A binder to this site on the bacterial small ribosomal subunit protein bS6 must cover hydrophobic β-strand residues while accommodating the charges scattered among them and in the adjoining loops. A nanobody was mutated against this surface, each candidate being made from and compared with the current lead. All structures and binding effects were computed and are not experimental findings.

Target: MNRKYDVVSILRPSLDESAIDVIHKEISEVIKSNDGEITEQGVWQKRKFAYQVEGLKEGIYTITTFEGPSNIPSEIDRVLKISDDVIRHKVLKVES

Starting nanobody: EVQLVESGGGLVQAGGSLRLSCVASGIIADLDFMAWYRQPPGNERDWVATIYGDYIRYADSVKGRFTVSRDNAKNTLYLQMNSLEPEDTATYYCWDFATDIWGQGTLVTVSS

Co-folded model of the target and the binder:
């Protein structure tokens, strides 16, 4: 059964565009190889300001919106949790 | 201590309005990525809306009726709920992505 998801990530702020593209490609390959379809992908905040920050200084926030089978979230979790460039990620189930 | 505290819930008749508040305290850095969820009685927690950067996304069931906003000076996320229906009855929770912390919830009961 297909469901709608957002995968959101905080990436290290030192990444350039090509490094970000590698991460986006890793996400898209997991989605496409598991019969998913991406509806939106990109960086939504290239900088964050540092104020009142404890444990989180700054990062590059990215989002990929997709629809597909319910096994995709765990595959994304597996790929992203071992990446040195991804500080934090979350796969959010949205209404399908 | 890091906390999210929801408030503003209550009993309201169908067609009515409520505004929920989520006050963030402690080490929560900003309100750039937060969400509202709700848990109807006896059911699983359902996504309601997410705010991230300049984007706001709404569940189809609430689109056009609910509005998310924030006031960074008060460190508060809001959920304005209009045209409430009995199926909107639930405990509403806010969630912060950066800390992965949930609030304790505020109950909304919509009577017909």
């Amino acid at each position: 059964m297909n469901r709608k998801y957002d995968v959101v990530s905080i990436l290290r702020p030192s990444l350039d565009e090509s490094a970000i593209d590698v991460i986006h490609k890793e996400i898209s390959e997991v989605i496409k190889s598991n019969d998913g379809e991406i509806t939106e992908q990109g960086v939504w905040q290239k900088r964050k300001f540092a104020y009142q920050v404890e444990g989180l200084k700054e990062g590059i926030y990215t989002i990929t919106t997709f629809e597909g089978p319910s096994n995709i979230p765990s595959e994304i979790d597996r790929v992203l949790k071992i990446s040195d460039d991804v500080i934090r990620h979350k796969v959010l189930k949205v209404e399908s | 201590e890091v906390q999210l505290v929801e408030s503003g819930g209550g009993l309201v008749q169908a067609g009515g309005s409520l505004r929920l508040s989520c006050v963030a305290s402690g080490i929560i850095a900003d309100l750039d990525f937060m969400a509202w969820y709700r848990q109807p009685p006896g059911n699983e927690r359902d996504w309601v809306a997410t705010i991230y950067g300049d984007y706001i996304r709404y569940a189809d069931s609430v689109k056009g009726r609910f509005t998310v906003s924030r006031d960074n000076a008060k460190n508060t996320l809001y959920l304005q709920m209009n045209s409430l229906e009995p199926e909107d009855t639930a405990t509403y929770y806010c969630w912060d992505f950066a800390t992965d912390i949930w609030g304790q919830g505020t109950l909304v009961t919509v009577s017909s």

Numbering is sequential along each chain, not by an antibody scheme. Mutated residues belong to the binder, and their contact partners to the target.

The first candidate was Y55→R/A59→L/A98→G/D100→S. In CDR2, Y55 grazed E40 and A59 had no steady partner; in CDR3, A98 made a backbone hydrogen bond to R88, which D100 brushed. The mutations were predicted to spare affinity and were not kept. R55 formed a salt bridge with E40 and G98 retained the backbone bond, but binder F33 exchanged L92 for Y61, suggesting offsetting changes.

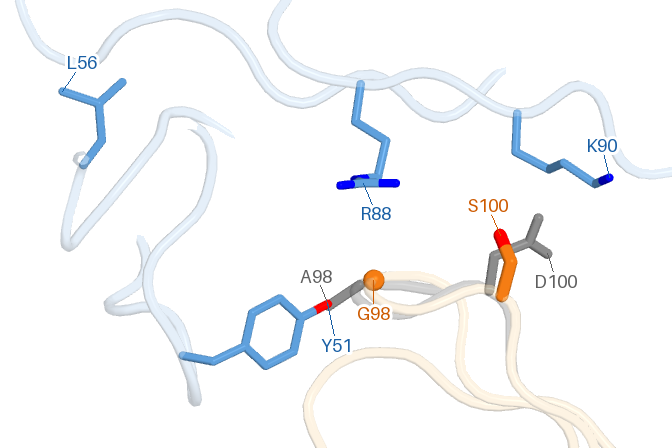
A98→G and D100→S with target Y51, R88 and K90; in close-ups, old side chains are gray, new ones orange and target residues blue. These views use one predicted model apiece and draw its polar contacts as dashes; the discussion ignores those that don't recur across predictions.

D30→N/Y52→D/G53→A/Y55→H altered CDR1 and CDR2. D30 lacked a steady contact, Y52 lay against W44 and I63, G53 skirted W44 and Q45, and Y55 grazed E40. With these introduced, predicted binding weakened. No reliable pose emerged; placing a carboxylate against hydrophobic residues at position 52 was a plausible but unisolated cause.

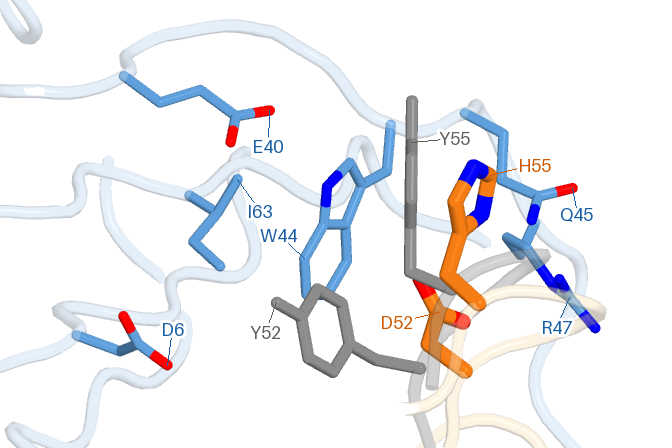
Y52→D and Y55→H with target E40, W44 and I63.

I28→T replaced a CDR1 residue with no lasting partner. Modelled binding was essentially unaffected, and the lead stood. T28 only brushed A50, apparently too little to matter.

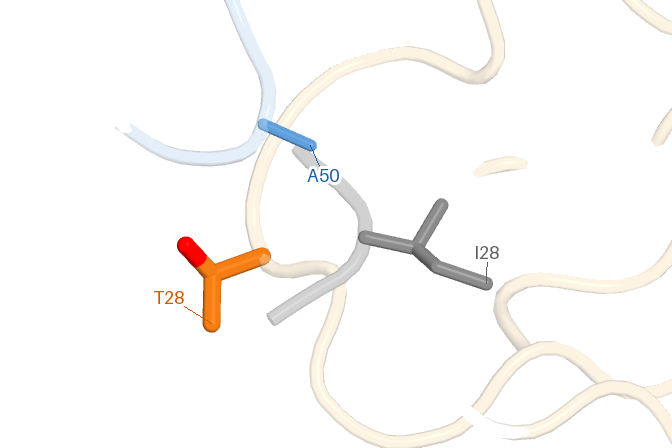
I28→T with target A50, the old binder superposed on the new pose.

R57→Y replaced the CDR2 arginine that formed a salt bridge with D6. For this binder, it was computed to be binding-neutral and was set aside. Y57 hydrogen-bonded to D6 and rested on L92 and V94, but the pose shifted and binder F33, W47 and W95 lost packing, perhaps cancelling the gain.

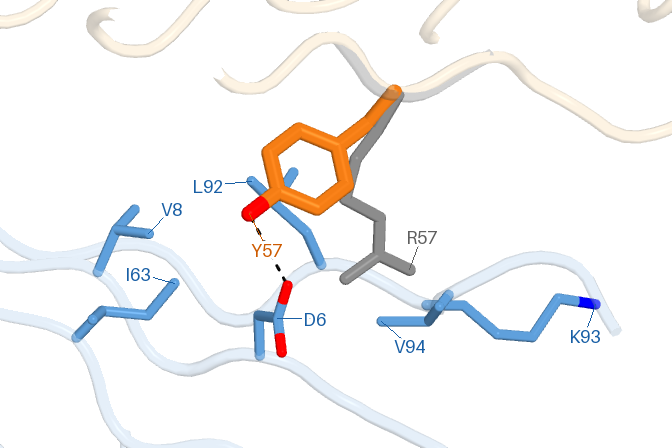
R57→Y with target D6, L92 and V94, the old binder superposed on the new pose.

I28→T/D32→A/F33→L/Y52→L combined the unengaged position 28 with three contacting ones: D32 hydrogen-bonded to Q45, F33 covered V8 and L92, and Y52 met W44 and I63. The mutations greatly boosted predicted affinity, and this became the current lead. In a shifted pose, A32 lay against R47 and Y61, L33 against V8, Y61 and I63, and L52 against Q45, Y61 and I63, with a backbone hydrogen bond to Q45. Smaller nonpolar side chains probably let the loops settle onto the sheet, although no single mutation could be credited.

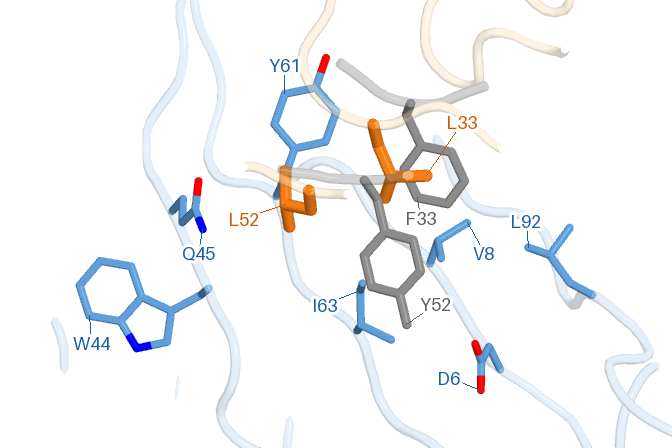
Y52→L and F33→L with target V8, Y61 and I63.

L52→I isomerized the leucine that engaged Q45, Y61 and I63. With it in place, binding was expected to weaken sharply, and it was dropped. I52 packed only on W44, and binder L33 lost I63. Branching at the β-carbon presumably fitted poorly, so hydrophobicity alone did not suffice.

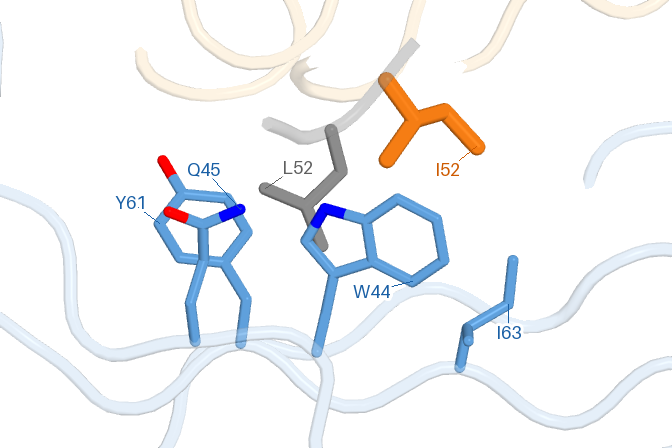
L52→I with target W44, Q45, Y61 and I63.

D100→Y removed a CDR3 carboxylate that now paired with K90. Predicted binding suffered badly. Y100 lay on R88 and hydrogen-bonded to the H89 backbone, but binder L33 lost Y61 and I63. The ring's bulk, or the missing charge, may have unsettled the central packing.

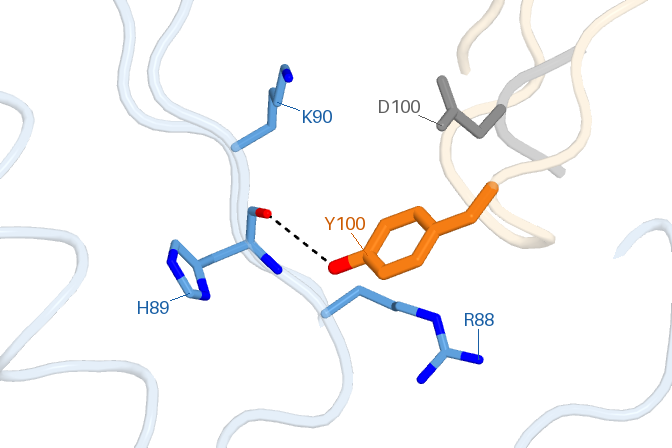
D100→Y with target R88, H89 and K90.

D30→T/Y55→H/R57→V/A98→G altered the salt bridges from D30 to R47 and R57 to D6, Y55's contacts with E40, V43 and I63, and the residue whose backbone bonded to R88. The set strongly hindered modelled binding and was discarded. No dependable pose remained; the combined loss of charge pairs may have contributed.

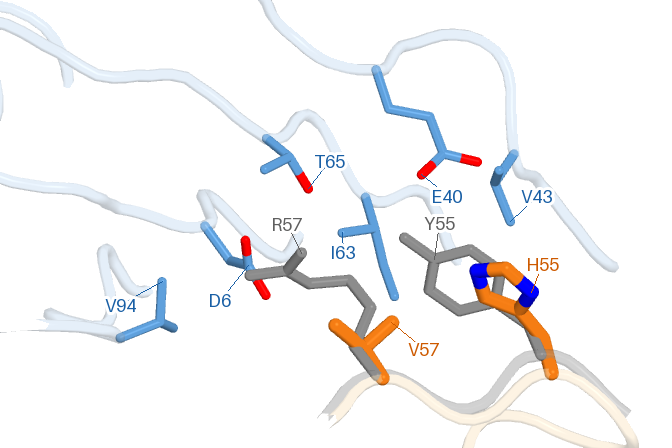
Y55→H and R57→V with target D6, E40 and I63, the variant superposed on the earlier pose.

T99→G removed a CDR3 side chain that rested on Y51. The mutation raised predicted affinity and was carried forward. G99 made a backbone hydrogen bond to Y51, while binder T28 bonded to the A50 backbone and binder L31 packed on A50. Losing the side chain probably let this target loop approach both CDRs.

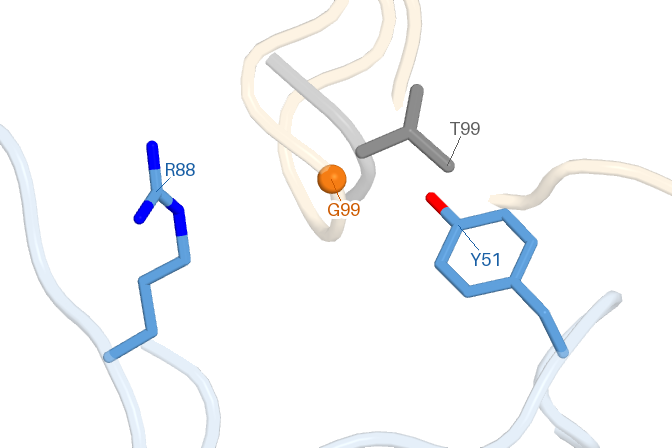
T99→G with target Y51 and R88.

D30→I changed a residue that by now only skimmed K48 and A50. Once it was introduced, computed binding stayed about the same, and D30 was retained. I30 made the same glancing contacts, consistent with a peripheral position.

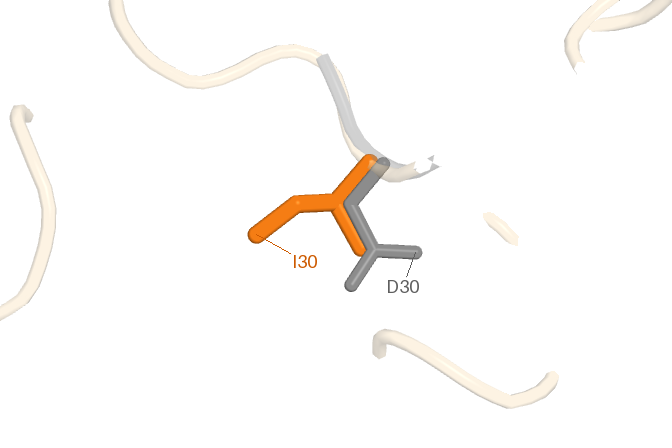
D30→I, with no target residue near enough to be drawn.

In A32→G/Y55→R/R57→K, the outgoing A32 contacted R47 and Y61, Y55 engaged E40, V43 and I63, and R57 paired with D6. Modelled binding suffered greatly, leaving the lead unchanged. R55 and K57 formed salt bridges with E40 and D6, but G32 scarcely reached its partners and binder L33 lost Y61 and I63. Charge pairing apparently could not replace nonpolar packing.

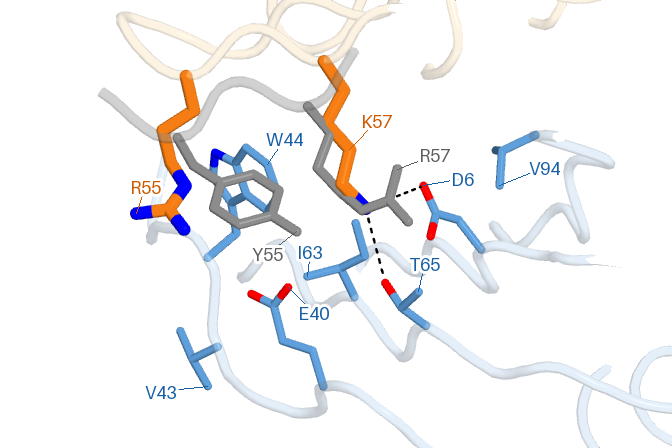
Y55→R and R57→K with target D6, E40, V43 and I63.

L31→Y enlarged a CDR1 residue seated on A50 and Y51. For this binder, it was predicted to hinder binding severely and was rejected. Y31 merely grazed R47 and Y61, and binder T28 lost its bonds to A50, suggesting that the ring did not fit the leucine's place.

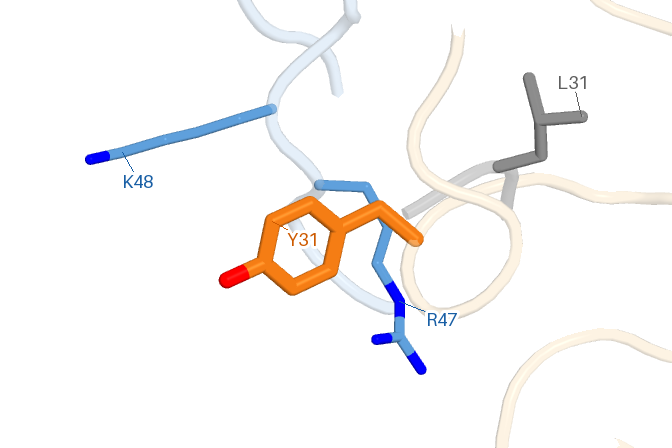
L31→Y with target R47 and K48, the old binder superposed on the new pose.

D30→E/L33→M/R57→Y changed the residues that skimmed K48 and A50, covered V8, Y61 and I63, and paired with D6, respectively. The mutations boosted computed affinity and gave a new lead. E30 stayed peripheral, M33 spanned V8 and K90, and Y57 hydrogen-bonded to D6 while covering L92 and V94. Binder W47 and T50 also gained L92, and binder Y37 bonded to K90. Fuller coverage of this strand was a likely reason, but R57→Y alone had been neutral in the starting design, so any benefit from it seemed to depend on context.

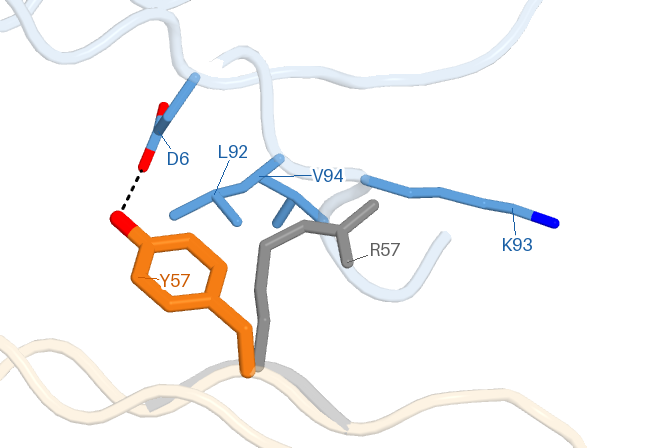
R57→Y with target D6, L92 and V94, the old binder superposed on the new pose.

A29→V/A32→D/M33→F enlarged three CDR1 residues: A29 bordered K48, F49 and A50, A32 met R47 and Y61, and M33 met V8 and K90. With these introduced, predicted binding weakened markedly, and the lead stood. No trustworthy pose was obtained, though restoring the starting residues at 32 and 33 may have crowded the interface.

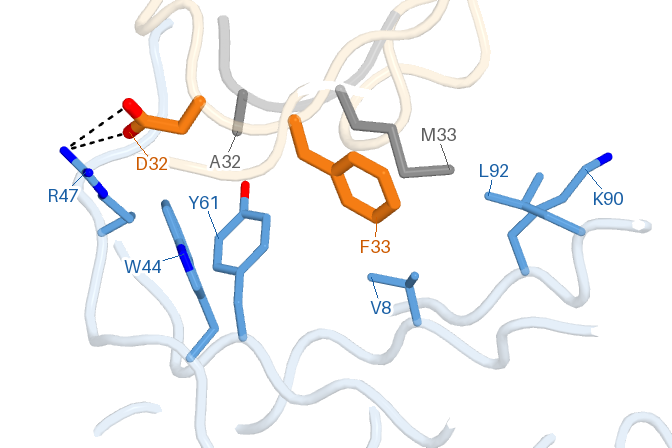
M33→F and A32→D with target V8, R47, Y61 and K90.

G99→N added a side chain where the backbone bonded to Y51. Computed binding suffered heavily, and glycine was kept. N99 contacted Y51 itself, but binder L31 lost A50 and Y51, and binder T28 lost its backbone-to-backbone bond with A50. Like threonine, asparagine seemed to hold the target loop away from CDR1.

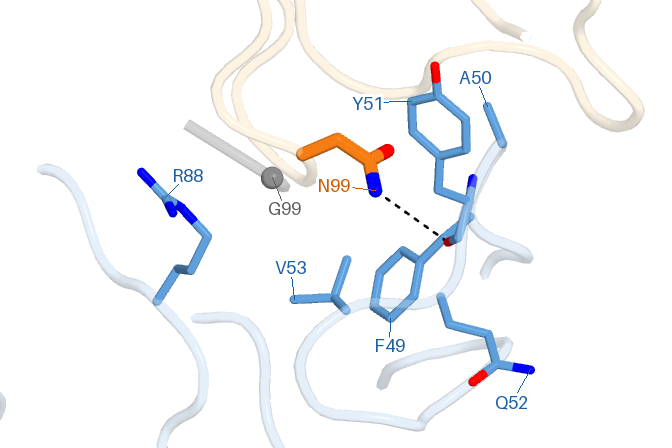
G99→N with target F49, A50 and Y51.

A29→G/E30→D/M33→F changed two residues at the edge of the target's R47–A50 stretch and the methionine on V8 and K90. The set greatly hindered predicted binding and was not adopted. G29 and D30 only brushed A50, F33 lay on V8 and L92, and binder A32 and W47 lost Y61 and L92, respectively. Phenylalanine again came under suspicion but was never tested alone.

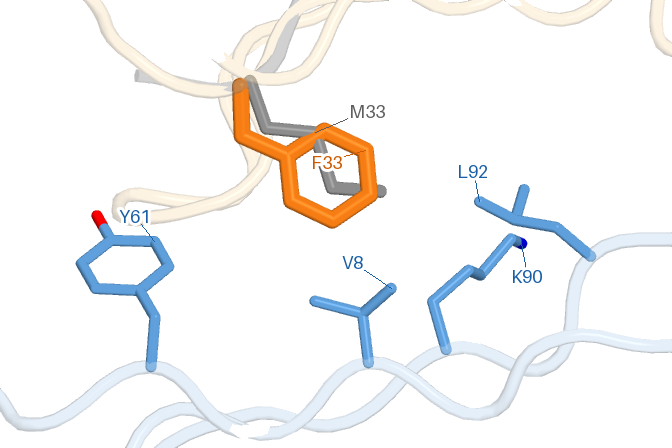
M33→F with target V8, K90 and L92.

The best design overall carried I28→T/D30→E/D32→A/F33→M/Y52→L/R57→Y/T99→G. It had a confidently modelled interface and was predicted to bind far better than the starting nanobody.

Final nanobody: EVQLVESGGGLVQAGGSLRLSCVASGITAELAMMAWYRQPPGNERDWVATILGDYIYYADSVKGRFTVSRDNAKNTLYLQMNSLEPEDTATYYCWDFAGDIWGQGTLVTVSS

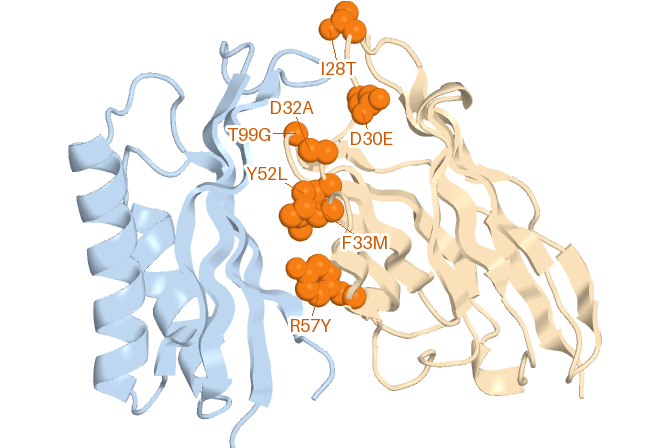
The final complex, with the target pale blue, the binder pale orange and side chains differing from the start as orange spheres.

The predictions favored close nonpolar coverage of target V8, Y61 and I63, with alanine at binder position 32, methionine or leucine at 33 and leucine at 52. Binder Y57 satisfied target D6 while covering L92 and V94, and the never-mutated binder F97 lay on I10, Y61 and R88–K90. The target's A50–Y51 loop favored leucine at binder position 31 and glycine at 99, with backbone bonding from T28. Position 30 was tolerant. The models disfavored isoleucine at 52, tyrosine at 31 or 100, and threonine or asparagine at 99. Less certainly, since these were tested only in combination, they argued against phenylalanine at 33, aspartate or glycine at 32, and trading the packing of binder Y55 for a charge pair.